# Side-chain swaps in a minibinder against ribosomal subunit interface protein

The target is the bacterial ribosomal subunit interface protein.

Target sequence: MDIRIQSLKFNADQKLIDFIEKKLSKLSRYYDEIQRVEVVLSLLPDHENKNVRIRVDMPGNDLVVERHSIKFEDALVDCADVLKDILVKYKEKRKEI

Starting minibinder sequence: GLSEKEEEDAAKIAAKNPEESRRQFKAIARKLAKLGKKGRDAAFDLLLFMEGMAKGAYVAVRPKDPKVRKLSTKLMREFIAKNKAVLNQ

Backbone model:
């Protein structure tokens, strides 16, 4: 599973990058046909402006989830929780076919 | 395909009005299913992703098959237009 992380108009520190990779590497446990995970980190013009957008590339569809928070780590955890819930149900759908 | 703004709008409508959105997504899913196996797969995926959107997640579905993507894009734009009033709440 290929995880690509980019930050728009700022430099993400290595601790944040390591956190993202560690957290998202677990997604393959929920659905094993994930082809790529792309993470875009950005800063919104708002108070809670740390934005995380994640695209999960799968056969047939892409799944996109986006959240923002005071901290990138919190937004990432929120995205990962949503992705886990959807991917588990997606795997269950495949078993019923 | 749908723009990011259009995907965001669809997710907001689904989160604010989930029962009506679910009903409309079922109608879209039936139309997609008529395209054959790839259409049926996309239809099921759309309904699964609807449940994520109803939980307030920004979730987008981007079908890769050209026929499915074209019809899905058309139907989702119609959904957004039909439910535009929900975005103004």
């Amino acid at each position: 599973m290929d995880i690509r992380i980019q930050s728009l108009k700022f430099n993400a520190d290595q601790k944040l990058i390591d956190f993202i990779e560690k957290k998202l590497s677990k997604l393959s446990r929920y659905y094993d046909e994930i082809q790529r995970v792309e993470v875009v980190l950005s800063l919104l013009p708002d108070h809670e402006n740390k934005n995380v957008r994640i695209r999960v590339d799968m056969p047939g569809n892409d799944l996109v989830v986006e959240r923002h928070s005071i901290k990138f780590e919190d937004a990432l955890v929120d995205c990962a929780d949503v992705l886990k819930d959807i991917l588990v149900k997606y795997k269950e759908k495949r078993k019923e076919i | 395909g749908l723009s990011e703004k259009e995907e965001e709008d669809a997710a907001k409508i689904a989160a604010k009005n989930p029962e009506e959105s679910r009903r409309q997504f079922k109608a879209i899913a039936r139309k997609l299913a008529k395209l054959g196996k790839k259409g049926r797969d996309a239809a099921f995926d759309l309904l699964l992703f609807m449940e994520g959107m109803a939980k307030g997640a920004y979730v987008a579905v981007r079908p890769k098959d050209p026929k499915v993507r074209k019809l899905s894009t058309k139907l989702m734009r119609e959904f957004i237009a039909k439910n535009k009033a929900v975005l103004n709440q």

Every structure here, and every verdict on whether a swap strengthens, weakens or maintains binding, is computed rather than measured.

## The binder's strand, loops and helices

The first mutant carries Y58K, in the binder's first strand, and its predicted affinity is essentially unchanged. An aromatic ring gives way to a flexible, positively charged chain, but neither version has a reliable placement on the target, so there are no contacts to compare. The starting design remains the parent sequence, meaning the best design so far, on which each new mutant is built.

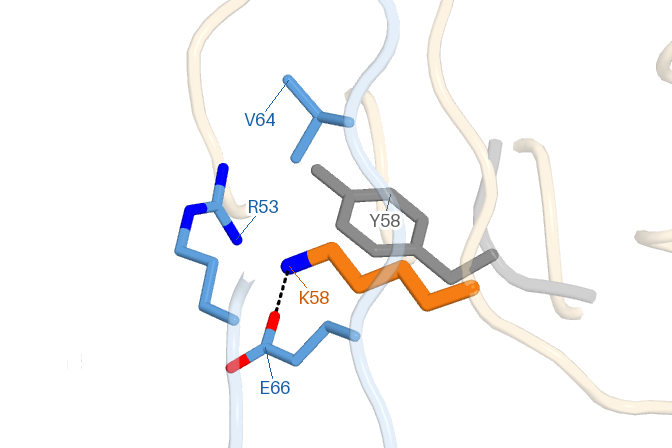
The Y58K swap with target Arg53, Val64 and Glu66, showing the old side chain in gray, the new one in orange and target residues in blue. Dashes in these pictures mark polar contacts in a single prediction; some don't hold up in repeat predictions, and the text doesn't count them.

F44V, in the binder's third helix, is predicted to neither stabilize nor destabilize the complex. Valine keeps the position hydrophobic while removing much of its bulk. The binding geometry remains uncertain, and Phe44 stays.

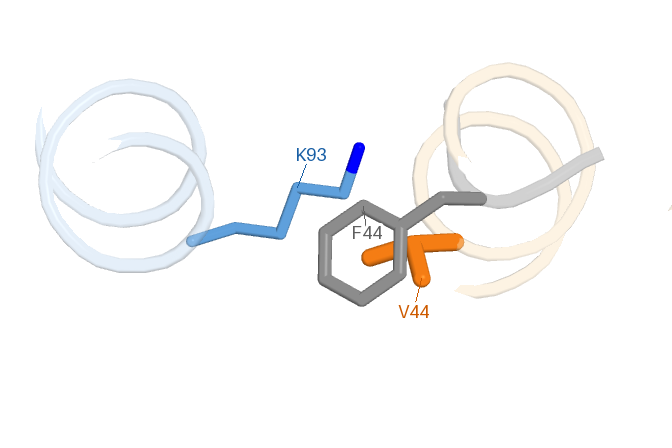
The F44V swap, shown with target Lys93.

With A57L, in a binder loop, predicted affinity stays level. Leucine offers more nonpolar surface than alanine, but that generally pays only when the surface is buried against a partner. No trustworthy pose shows such burial, and the swap is dropped.

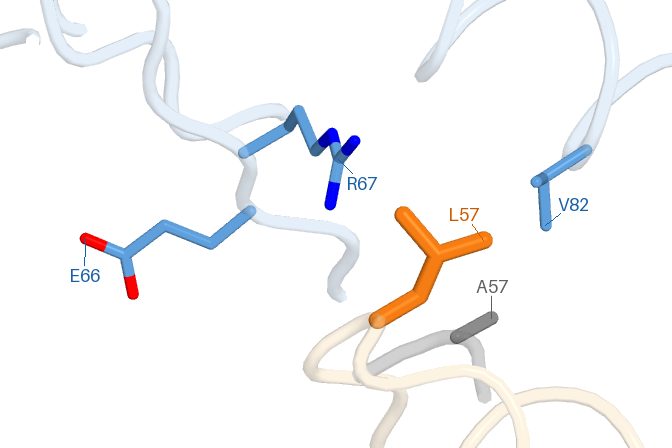
The A57L swap, with target Glu66, Arg67 and Val82.

Y58F leaves the predicted stability of the complex about where it was. This conservative swap removes only the hydroxyl from the binder's strand tyrosine. Its position on the target is unresolved with or without that group, and the parent sequence stands.

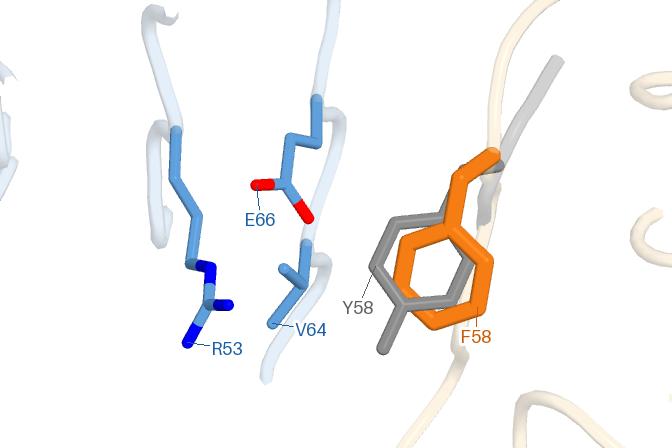
The Y58F swap, with target Arg53, Val64 and Glu66.

R62P, further along the same strand, is predicted to destabilize the complex. No dependable contacts explain this, but general chemistry suggests a cause. Proline lacks a backbone amide hydrogen and restricts the shape of the chain, so it often disrupts strands. The binder keeps Arg62.

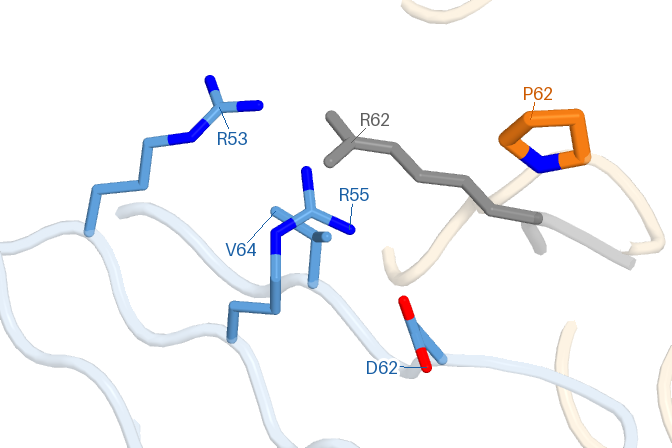
The R62P swap, with target Arg53, Arg55, Asp62 and Val64.

The next mutant combines L48V in the third helix with K64D in a loop, and predicted affinity is much the same. One swap shortens a hydrophobic side chain, and the other reverses a charge. With no settled pose and neither swap tested alone, their separate effects are unknown. Neither is carried forward.

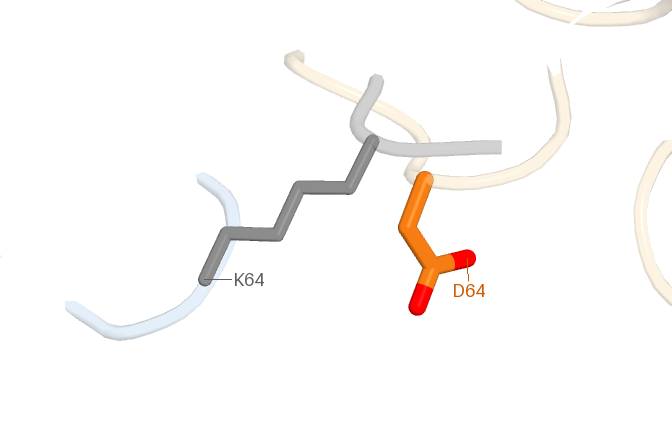
The K64D swap, with the old binder laid onto the new pose and no target residue near enough to draw.

R62N makes no appreciable difference to predicted affinity, and the binder's placement is still in doubt. Asparagine and proline both remove the positive charge of Arg62, yet only proline carries a penalty. This suggests that the earlier loss comes from the backbone more than from the charge. The parent sequence is retained.

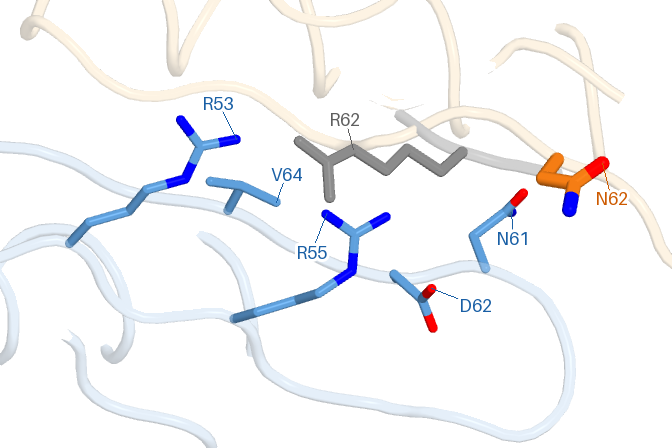
The R62N swap, with target Arg53, Arg55, Asn61, Asp62 and Val64.

Pairing E4H in the first helix with F44Q in the third preserves the predicted stability of the complex. The binder loses a negative charge near its amino terminus and trades an aromatic ring for a polar amide. The models cannot say what either residue touches, and both swaps are set aside.

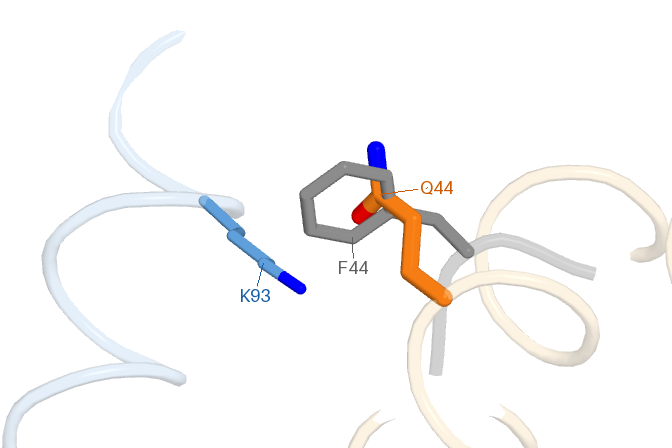
The F44Q swap, shown with target Lys93.

For E7P, also in the first helix, predicted affinity is similar to that of the parent sequence, which keeps Glu7. Proline usually disturbs a helix, but neither design docks convincingly. A neutral result in this setting is weak evidence that a position tolerates change, because there may be little interaction to lose.

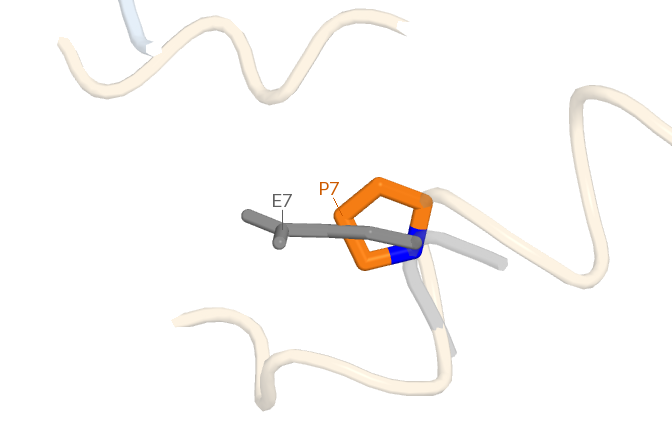
The E7P swap, with the old binder superimposed on the new pose and no target residue within drawing range.

## Around target Arg53 and Glu66

E8R in the first helix and Y58T in the first strand are together predicted to stabilize the complex. The binder now has a credible pose. Its Arg8 rests against target Glu66 and forms a salt bridge with it, although it also lies near the like charge of target Arg53. Binder Thr58 touches Glu66 too, and their backbones share a hydrogen bond, as paired strands do.

Arginine plausibly suits Glu66 better than a glutamate does, and the β-branched threonine favors an extended backbone. Since the swaps arrive together, neither can take the credit alone. Both enter the parent sequence.

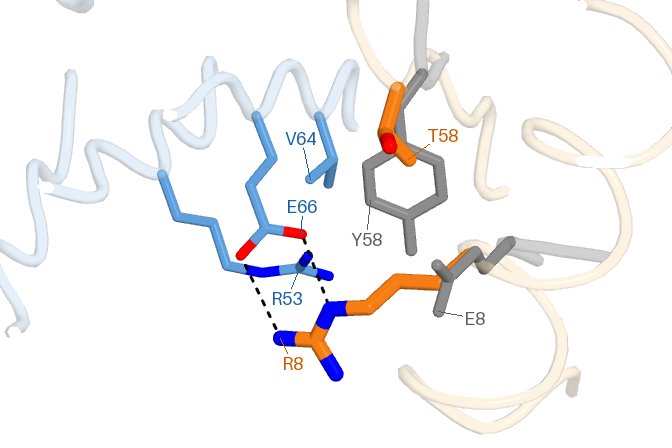
The E8R and Y58T swaps, with target Arg53, Val64 and Glu66.

## The third helix and the surface around target Tyr90

With D45L, in the binder's third helix, predicted affinity is far higher. Asp45 had hydrogen bonds to target Asn61 and Tyr90, close contact with that tyrosine, and a salt bridge to target Lys93. Leu45 gives up the polar bonds and simply lies against Asn61 and Tyr90. Elsewhere, binder Phe44 gains contact with Tyr90, binder Lys55 gains a backbone hydrogen bond to target Arg67, and binder Lys37 approaches the like-charged target Arg94.

A carboxylate must shed water to enter an interface, and its new bonds may not repay that cost. Leucine probably covers the aromatic surface of Tyr90 much more cheaply. The swap is carried forward.

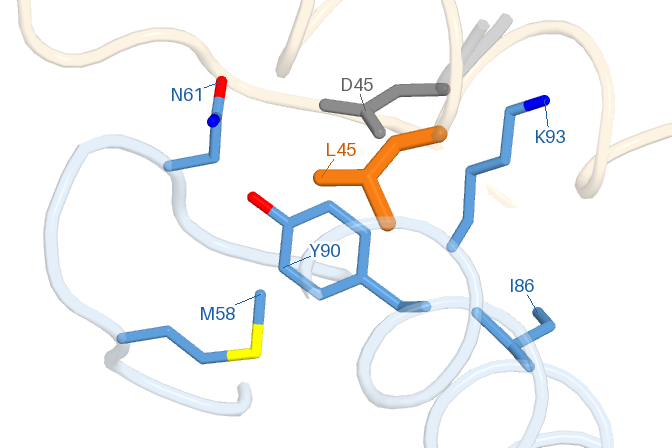
The D45L swap, with target Met58, Asn61, Ile86, Tyr90 and Lys93.

L45E, at the same position, is predicted to destabilize the complex severely. Glu45 touches target Tyr90 and hydrogen-bonds to it, but no longer packs against target Asn61. The losses spread along the binder helix: Asp41 loses its salt bridge to target Arg94, Leu48 its contact with target Ile86, and Lys55 its backbone hydrogen bond to target Arg67.

Both acidic residues thus fare much worse than leucine despite their different lengths, which points to a site that prefers a nonpolar side chain. Leu45 stays.

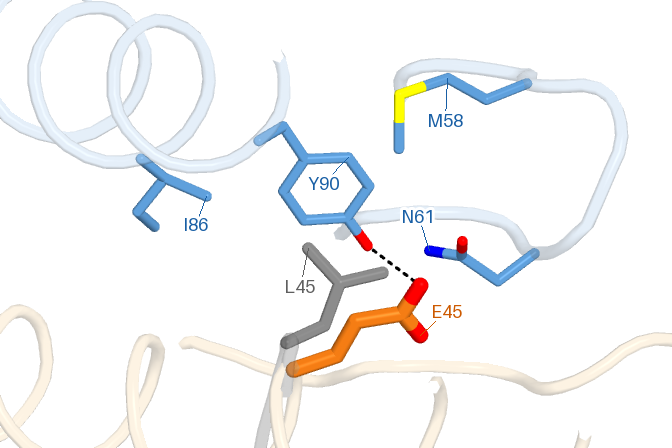
The L45E swap, with target Met58, Asn61, Ile86 and Tyr90.

The mutant bearing D41L and F44T, both in the third helix, has higher predicted affinity. Binder position 41 exchanges its salt bridge with target Arg94 for leucine packing against target Tyr90 and Ile97. At position 44, phenylalanine lay against target Lys89, Tyr90 and Lys93, whereas threonine meets Tyr90, Lys93 and Ile97. Binder Leu48 also gains contact with Lys93, and binder Lys37 is no longer close to Arg94.

A larger hydrophobic patch around Tyr90 is a reasonable explanation, perhaps helped by less charge repulsion, but the share of each swap is unknown. The parent sequence takes both.

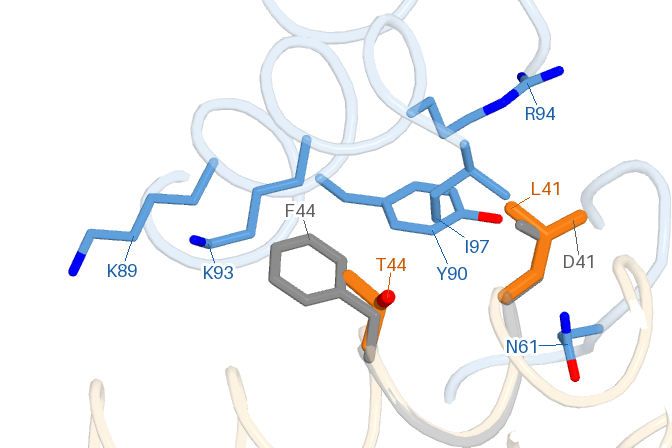
The D41L and F44T swaps, with target Asn61, Lys89, Tyr90, Lys93, Arg94 and Ile97.

F49A, further along that helix, is predicted to stabilize the complex. Phenylalanine and alanine each only graze target Ile86, so direct contacts do not explain the gain. At a distance, binder Thr58 regains packing against target Glu66, and binder Arg62 is no longer near the like charge of target Arg55. Removing the bulky ring may let the binder settle differently. Ala49 is kept.

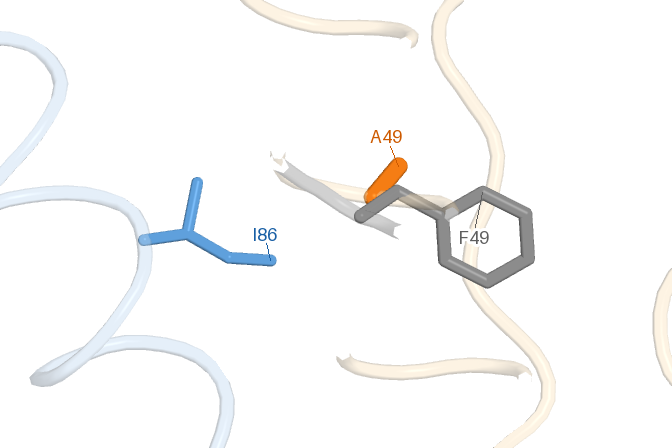
The F49A swap, shown with target Ile86.

## The flanks of the binder's strand

K64E reverses a charge in the loop after the strand, with little effect on predicted affinity. Binder Lys64 forms salt bridges with target Asp57 and Asp62, hydrogen-bonds to the backbone of target Met58, and lies against target Gly60 and Asn61. Glu64 retains only the Gly60 packing and an existing backbone hydrogen bond to that glycine, and it sits near the like-charged Asp62.

Meanwhile, binder Arg40 reaches target Ile97 and binder Gly56 gains a backbone hydrogen bond to target Arg67, while binder Leu41 loses a contact with target Arg94. The gains may offset the losses, or the salt bridges may contribute little. The parent sequence keeps Lys64.

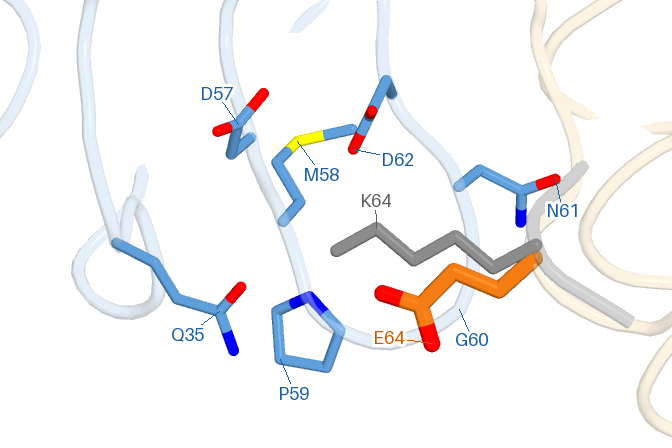
The K64E swap, with target Gln35 and the stretch from Asp57 to Asp62.

A42Y in the third helix and G56W in the loop before the strand together leave predicted affinity about level. Binder Tyr42 only brushes target Asn61, as alanine did. Gly56 had marginal contact with target Arg67, and Trp56 forms a backbone hydrogen bond to it. Neither large ring finds substantial packing on the target, which may be why the extra bulk brings no benefit. Neither swap is adopted.

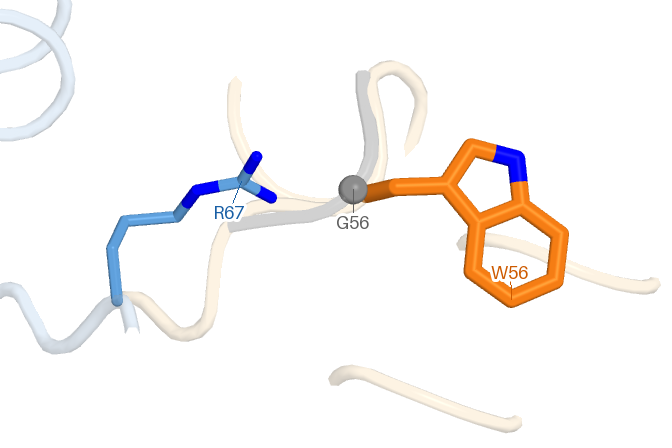
The G56W swap, shown with target Arg67.

K55Q, at the end of the third helix, is predicted to leave the complex about as stable as before. In the current parent sequence, Lys55 only skims target Arg67, and Gln55 makes no lasting contact with the target. The charge here appears to matter little, and Lys55 remains.

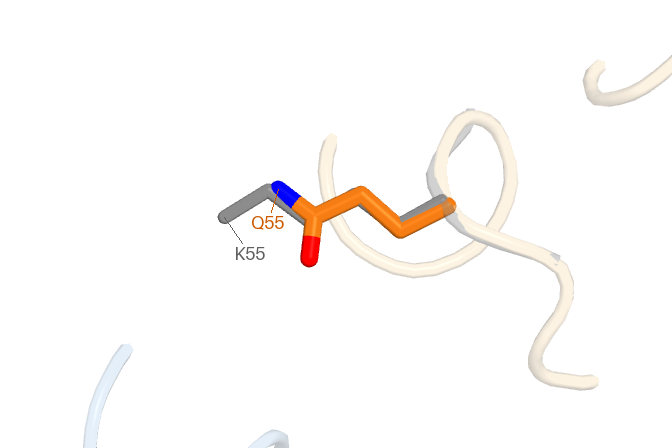
The K55Q swap, with no target residue close enough to show.

## The interface as a whole

The best design overall carries E8R, D41L, F44T, D45L, F49A and Y58T. Its predicted affinity is far higher than that of the start, and its interface is modelled with confidence.

Final sequence: GLSEKEERDAAKIAAKNPEESRRQFKAIARKLAKLGKKGRLAATLLLLAMEGMAKGATVAVRPKDPKVRKLSTKLMREFIAKNKAVLNQ

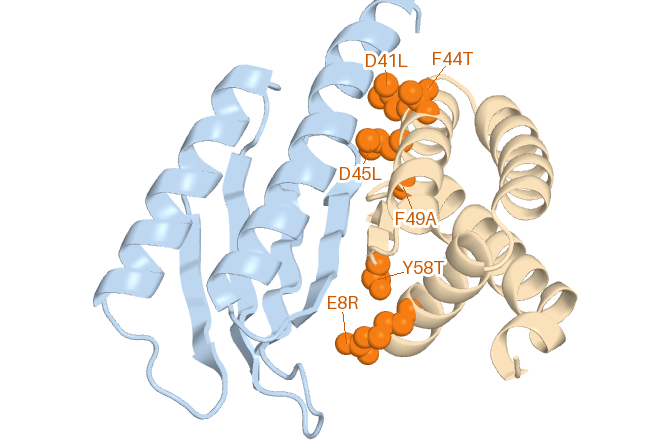
The whole final complex, with the target in pale blue, the binder in pale orange and the side chains that differ from the start as orange spheres.

The predictions favor, above all, an uncharged and largely hydrophobic helix face against target Tyr90. Binder Leu41, Thr44, Leu45 and Leu48 all touch this residue. Leu45, the best-supported choice, also meets target Met58 and Asn61. Leu48 extends the patch to target Ile86, Lys89 and Lys93, while Leu41 and Thr44, supported only as a pair, reach target Ile97. At binder position 49, a small alanine is preferred to phenylalanine.

They also favor a binder strand that pairs with the target's strand. Binder Thr58, Ala60 and Arg62 share backbone hydrogen bonds with target Glu66, Val64 and Asp62, respectively, and binder Val59 and Val61 pack against target Val65 and Asn61. On the first helix, complementary charges complete the modelled interface: binder Glu4 and Glu7 pair with target Arg53, and binder Arg8 with target Glu66.

Little is predicted to come from adding bulk at binder positions 42 and 56, or from altering the charge at 55 or 64. The choices the predictions argue against are proline at strand position 62 and, most strongly, an acidic side chain at position 45, even one that can hydrogen-bond to target Tyr90.